The target was a coil-containing protein from an unclassified Caudoviricetes virus.

Target sequence: MLDEENEGAKKQQKSRELELLTIRNIMKSENGRAFMWRCLQNCCTFENIFSKDTVQHAHNAGLRSHGLWLDEELRDAATEDYYKMLKENR

Starting minibinder sequence: MDLLDELERLIEDPEASILRKAFYLLARAFIKRHPDRVSEESVESLVRIFEEFASPEDIDFMRRFKRENFGLS

This is the structural model for those sequences.
Amino acid sequence: MLDEENEGAKKQQKSRELELLTIRNIMKSENGRAFMWRCLQNCCTFENIFSKDTVQHAHNAGLRSHGLWLDEELRDAATEDYYKMLKENR
Amino acid sequence: MDLLDELERLIEDPEASILRKAFYLLARAFIKRHPDRVSEESVESLVRIFEEFASPEDIDFMRRFKRENFGLS
């Protein structure tokens, strides 16, 4: 039981590290930053779960959408390049 | 479950382009967070974001993945 929880935690840690590394690699280039910016913008026009009202509430109220998750991941994984992306697209 | 492990392997594949890896990463994240909302239509919507950036070859890989794992006839 405890060993299974430890194995689950190790797998989740490895999975998390892979996510962060992949995001960092994408964000290192201008093309990667432009792509991720497009992904964040499309969360406002993404299918019915990202309708205008839903995106607005999720943006301000909490984690309800893929957009908020992605925004947090980019900030966590590649903080400097994230702000570079914002400057490049604001 | 098997799909999440497969996506992890696809992300780790050194022959996959960075945009294919980005697709697999996002698909994996969507499946993990909202498994009951992920469908062929939602994956296709994700693929369409990539159409402006990725090569036709990468798009073909993404659509094959969609069809194999979410496709209907």

All structures and binding outcomes described here were computational predictions, and none was measured experimentally.

The first variant, R20E, was predicted to weaken binding relative to the starting design, which served as the initial template. R20, in binder helix 2, had made no lasting contact with the target, yet the variant could not be placed reliably against it. Direct contacts did not explain the effect of this charge reversal.

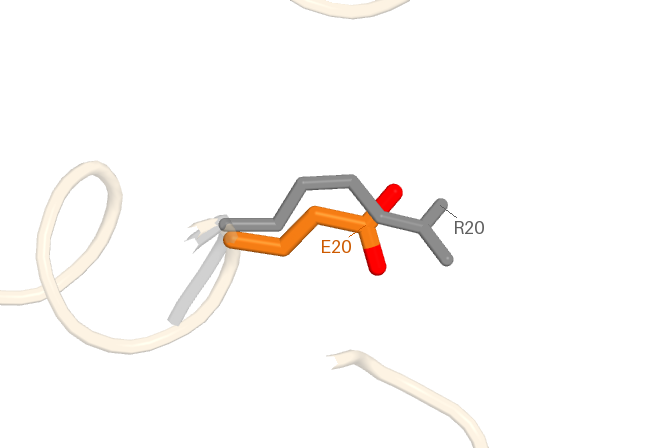
R20E overlaid on the template's pose, with old side chains in gray and new ones in orange; target residues, blue in close-ups, are too distant to appear here. Each close-up shows one of several predicted models, with close polar atoms joined by dashes; only those that persist from model to model count as bonds in the text.

R28K/F53N was predicted to be harmful. In the template, R28 in helix 2 hydrogen-bonded to target S15, and F53 in helix 3 lay against target A34, F35 and R38. The variant's binding mode was uncertain. A small, polar asparagine would cover that largely nonpolar patch poorly, but the two replacements could not be judged separately.

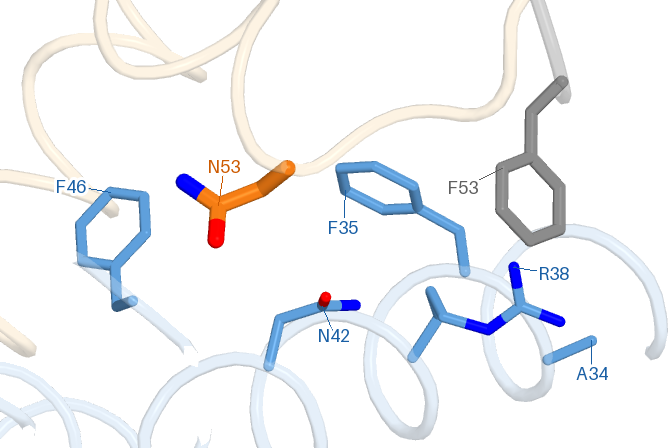
F53N overlaid on the template's pose, with target A34, F35, R38, N42 and F46.

L46M/F50E, both in helix 3, was predicted to impair binding and gave no dependable arrangement of the complex. Binder L46 had only grazed target F46, whereas binder F50 had rested on target F35. Placing a carboxylate beside that ring may have been costly, although the methionine could also have contributed.

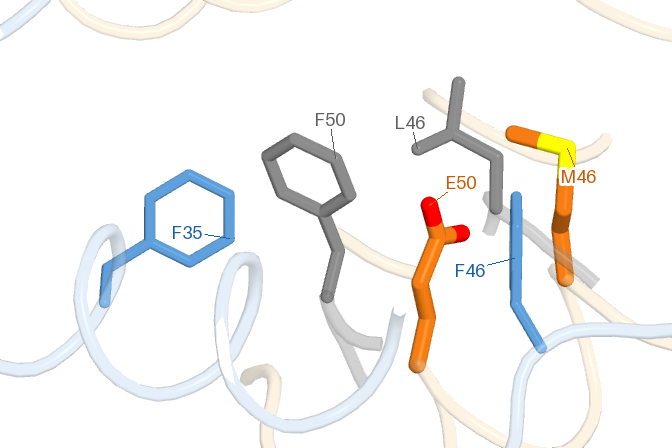
L46M/F50E overlaid on the template's pose, with target F35 and F46.

F53Y was also predicted to weaken binding, and left the binder's position unresolved. Tyrosine kept the ring that had met target A34, F35 and R38 and added only a hydroxyl, suggesting that this site had little tolerance for extra bulk or polarity.

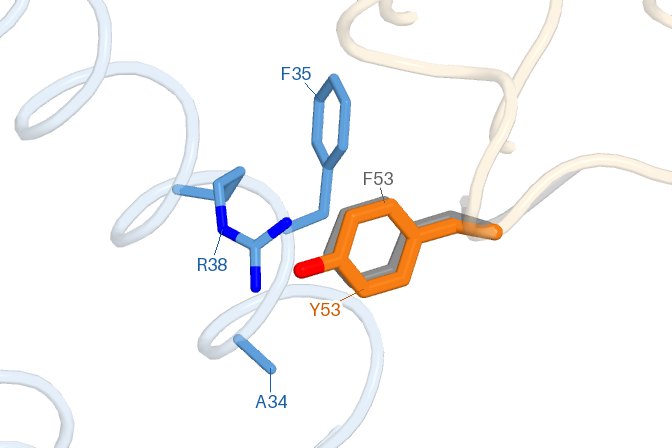
F53Y overlaid on the template's pose, with target A34, F35 and R38.

The helix 1 replacement E12W was predicted to be harmful. Binder E12 had leaned on target L18, and no trustworthy pose emerged with tryptophan. Although a hydrophobic residue might be expected to suit a leucine neighbor, the indole may have been too large.

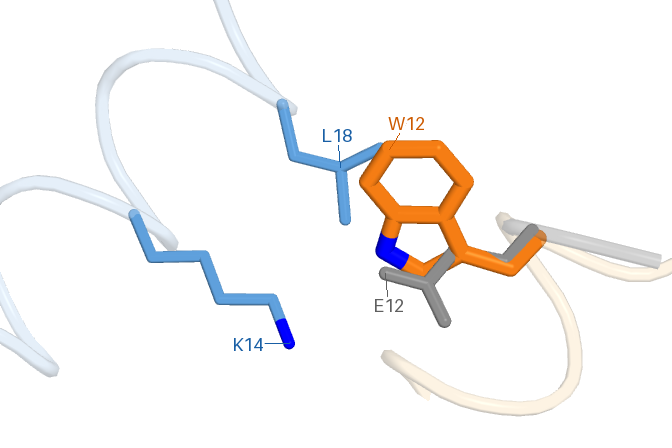
E12W overlaid on the template's pose, with target K14 and L18.

L25F, in helix 2, was predicted to strengthen binding. The leucine had contacted target E19, T22 and I23, and phenylalanine retained these partners while also reaching target W69. The larger ring probably filled the space between the target's helices more completely and offered the tryptophan an aromatic partner. This variant became the template.

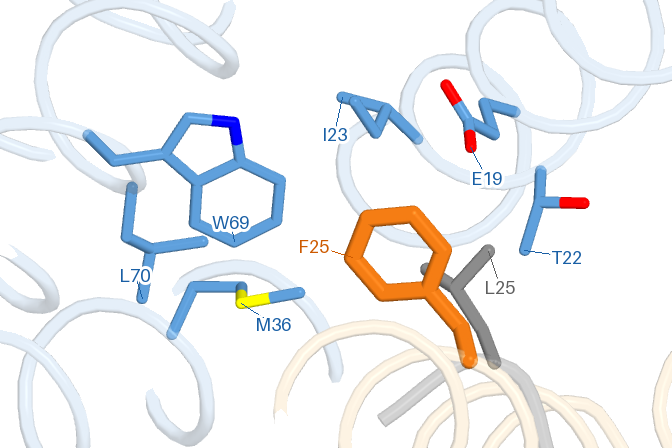
L25F with target E19, T22, I23, M36, W69 and L70.

Binding was predicted to weaken with E52A. The glutamate in binder helix 3 had formed a salt bridge with target R38, which alanine scarcely reached. Binder I49 also lost contact with target N42. Gains elsewhere, including a hydrogen bond from binder H34 to target H66, apparently did not compensate for the missing charge pair.

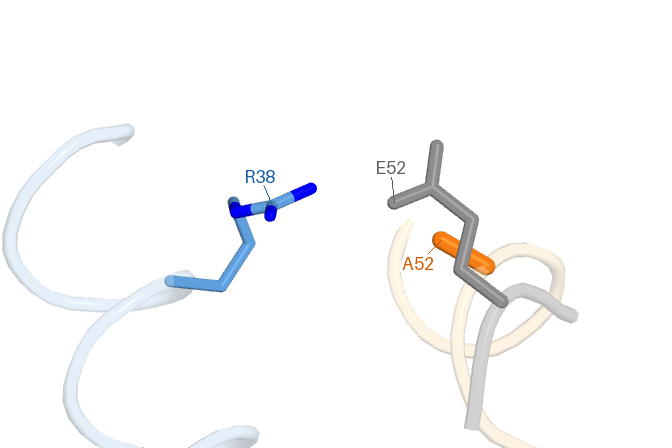
E52A with target R38.

H34R, in the loop after helix 2, was predicted to improve binding. In the template the histidine sat against target G62, whereas the longer arginine lay along target H66. Binder L26 moved from target F35 to M36 and C39, binder F30 met target W69, and binder F50 left target F35. The benefit may therefore have come partly from repacking beyond the loop. H34R was retained in the template.

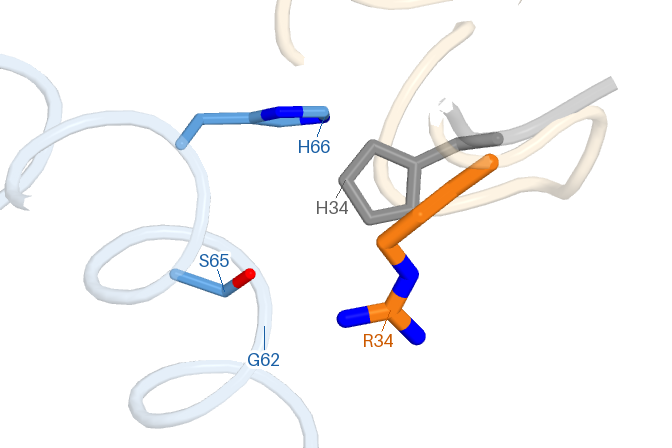
H34R with target G62, S65 and H66.

L26M was predicted to be harmless, leaving binding about the same. Methionine at this helix 2 position met target M36, C39 and L70, just as leucine had, consistent with a hydrophobic pocket that accepted either side chain. Contacts elsewhere were both gained and lost, and the template kept L26.

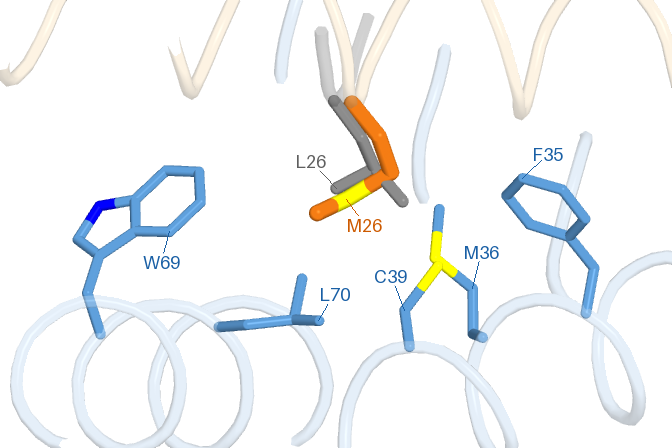
L26M with target F35, M36, C39, W69 and L70.

The combination L26M/F53W was predicted to impair binding. Tryptophan still covered target A34, F35 and R38, but binder M26 no longer reached target C39, and binder R34 lost target H66. Because L26M alone had been neutral, tryptophan was the likelier cause, perhaps because its bulk disturbed the neighboring packing.

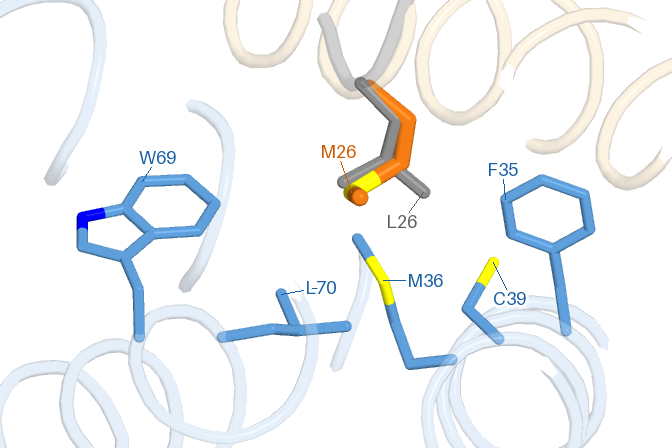
L26M from the L26M/F53W variant, with target F35, M36, C39, W69 and L70.

F30L was predicted to be severely harmful. The phenylalanine in binder helix 2 had rested against target H66 and W69, and with leucine the complex could no longer be modelled with confidence. Hydrophobicity alone seemed insufficient here, and the reach and flat face of a ring probably mattered beside these aromatic residues.

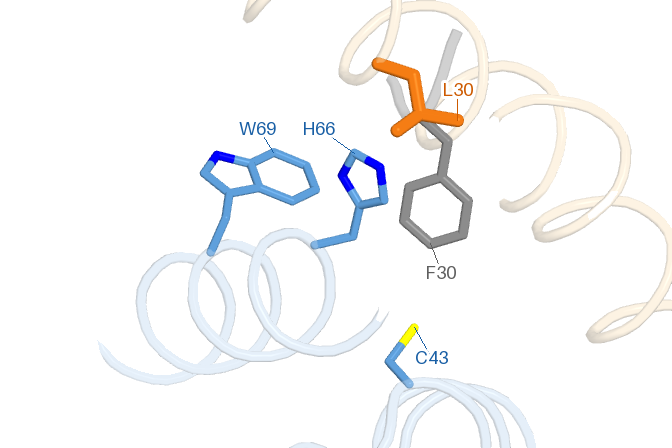
F30L with target C43, H66 and W69.

I11M/E12A, in helix 1, was predicted to be helpful. Neither I11 nor E12 maintained a target contact in the current template. In the variant, M11 reached target L18 and E19, and A12 lay against L18. Binder E8 also gained a hydrogen bond to target S15 and binder F25 met target M36, although binder F30 lost target W69. A flexible nonpolar side chain next to a small one may have let the helix settle around L18. Their separate contributions were unknown, and both were carried into the template.

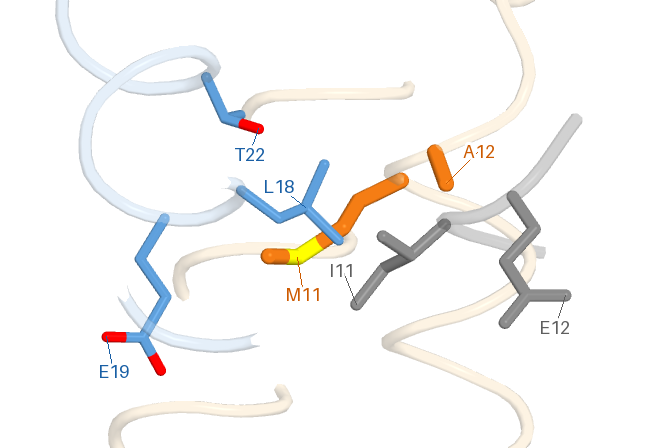
I11M/E12A with target L18, E19 and T22.

For F30M/R33Y, both in helix 2, binding was predicted to weaken. Binder F30 had contacted target H66, whereas methionine met target I49. Binder R33 had hydrogen-bonded to H66 and lain against both it and target W69; tyrosine kept W69 but hydrogen-bonded to target E19 instead. Binder R34 and S39 also lost H66. The collective withdrawal from this histidine plausibly explained the result, which could not be assigned to either replacement alone.

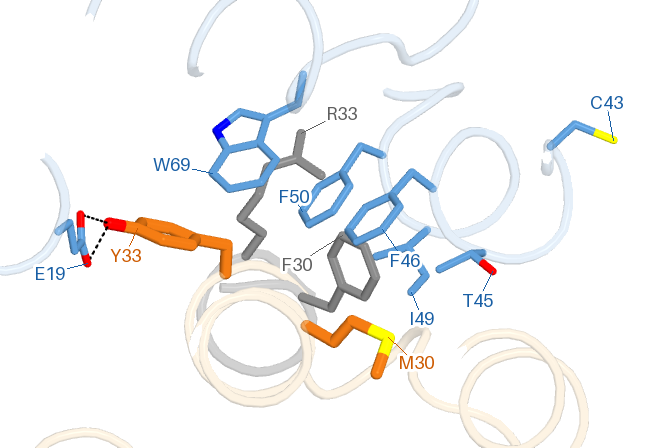
F30M/R33Y with target residues including E19, F46, I49 and W69.

E52R was predicted to impair binding greatly. The salt bridge to target R38 gave way to contact between like-charged arginines, and the binder shifted, with I18 losing target S29 and F25 losing target E19 and M36. Repulsion added to the loss of attraction would explain a larger penalty than that of E52A.

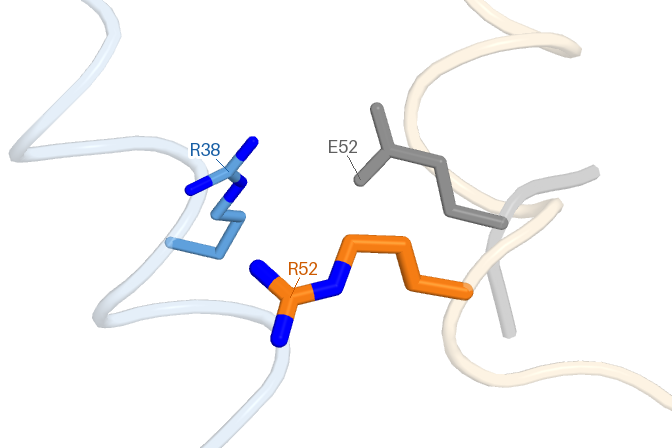
E52R with target R38.

L19M, in helix 2, was predicted to be harmful. Methionine preserved the leucine's contact with target F35 and added target N31. However, binder V38 left target G62, and the hydrogen bonds from binder S39 and E41 to target H66 and H59 disappeared. The local contacts did not explain these distant losses.

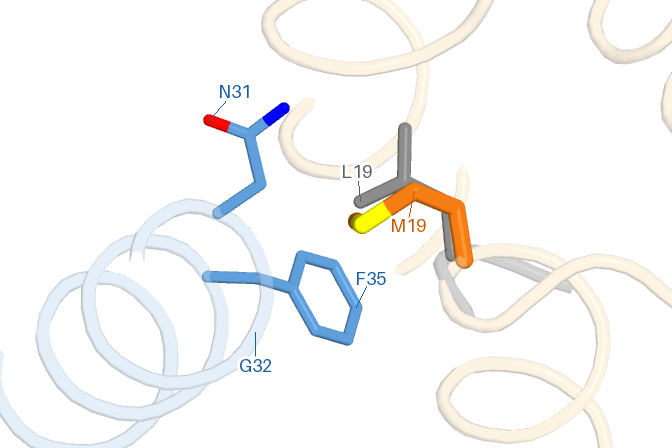
L19M with target N31, G32 and F35.

R28H was predicted to weaken binding substantially. In this template binder R28 formed a salt bridge with target E19, whereas the shorter, mostly uncharged histidine made only glancing contact. Binder M11 also lost E19, and binder R33 and S39 lost contacts with target H66. The charge pair may thus have helped hold the wider interface in place.

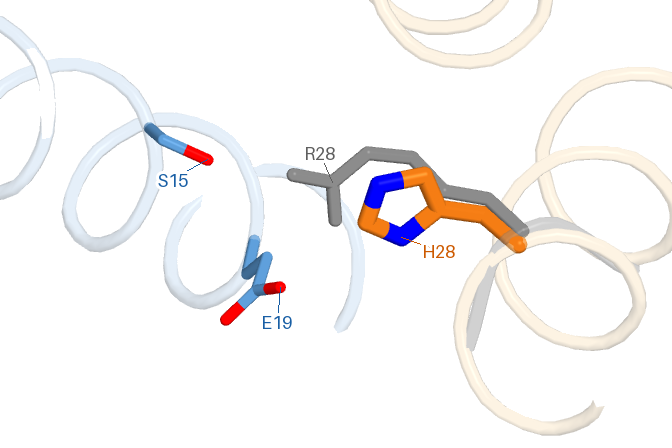
R28H with target S15 and E19.

R28K was predicted to impair binding, though less than R28H. Lysine preserved the salt bridge with target E19, but binder E8 and A12 lost their packing against target L18, and binder I18 left target S29. New contacts with target T22, N25 and W69 apparently did not make up for this. Positive charge seemed to supply only part of arginine's value, with its length and broad guanidinium group possibly providing the rest.

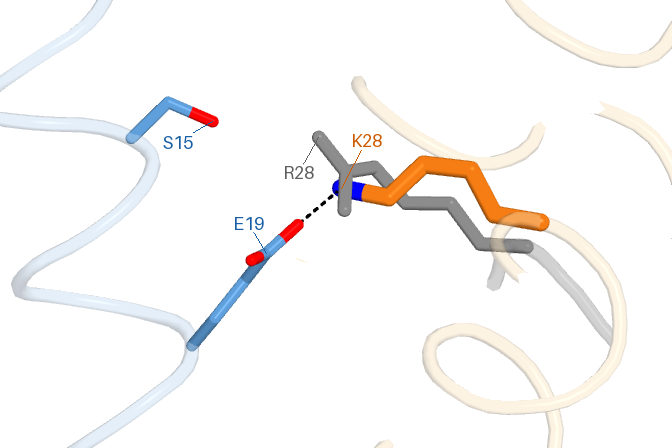
R28K with target S15 and E19.

The best design overall carried I11M/E12A/L25F/H34R. It was predicted to bind far more strongly than the starting design, and its interface was modelled with confidence.

Final minibinder sequence: MDLLDELERLMADPEASILRKAFYFLARAFIKRRPDRVSEESVESLVRIFEEFASPEDIDFMRRFKRENFGLS

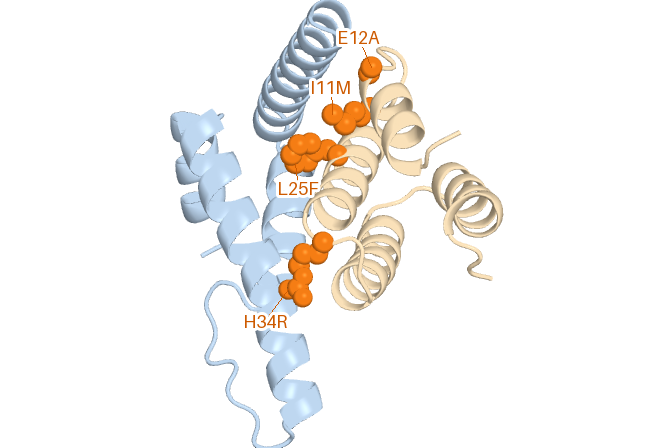
The final complex, with the target in pale blue, the binder in pale orange and the side chains that differ from the start as orange spheres.

Overall, the predictions favored a closely fitted hydrophobic center flanked by complementary charges. The preferred binder residues were phenylalanine at 25, spanning target I23, M36 and W69; leucine or methionine at 26, against target M36, C39 and L70; and leucine at 19, on target F35. Phenylalanine was also favored at 30, beside target H66, and at 53, over target A34, F35 and R38. Toward the edges, the predictions favored arginine at 28 for target E19, glutamate at 52 for target R38, and the M11/A12 pair around target L18. Arginine was preferred at 34, where it joined binder R33 and S39 around target H66.

The largest predicted penalties came from placing a positive charge opposite target R38, losing the salt bridge from position 28, and exchanging the ring at 30 for leucine. The predictions also disfavored tryptophan at 12, larger aromatics at 53, charge reversal at 20, and even the conservative replacements L19M and R28K.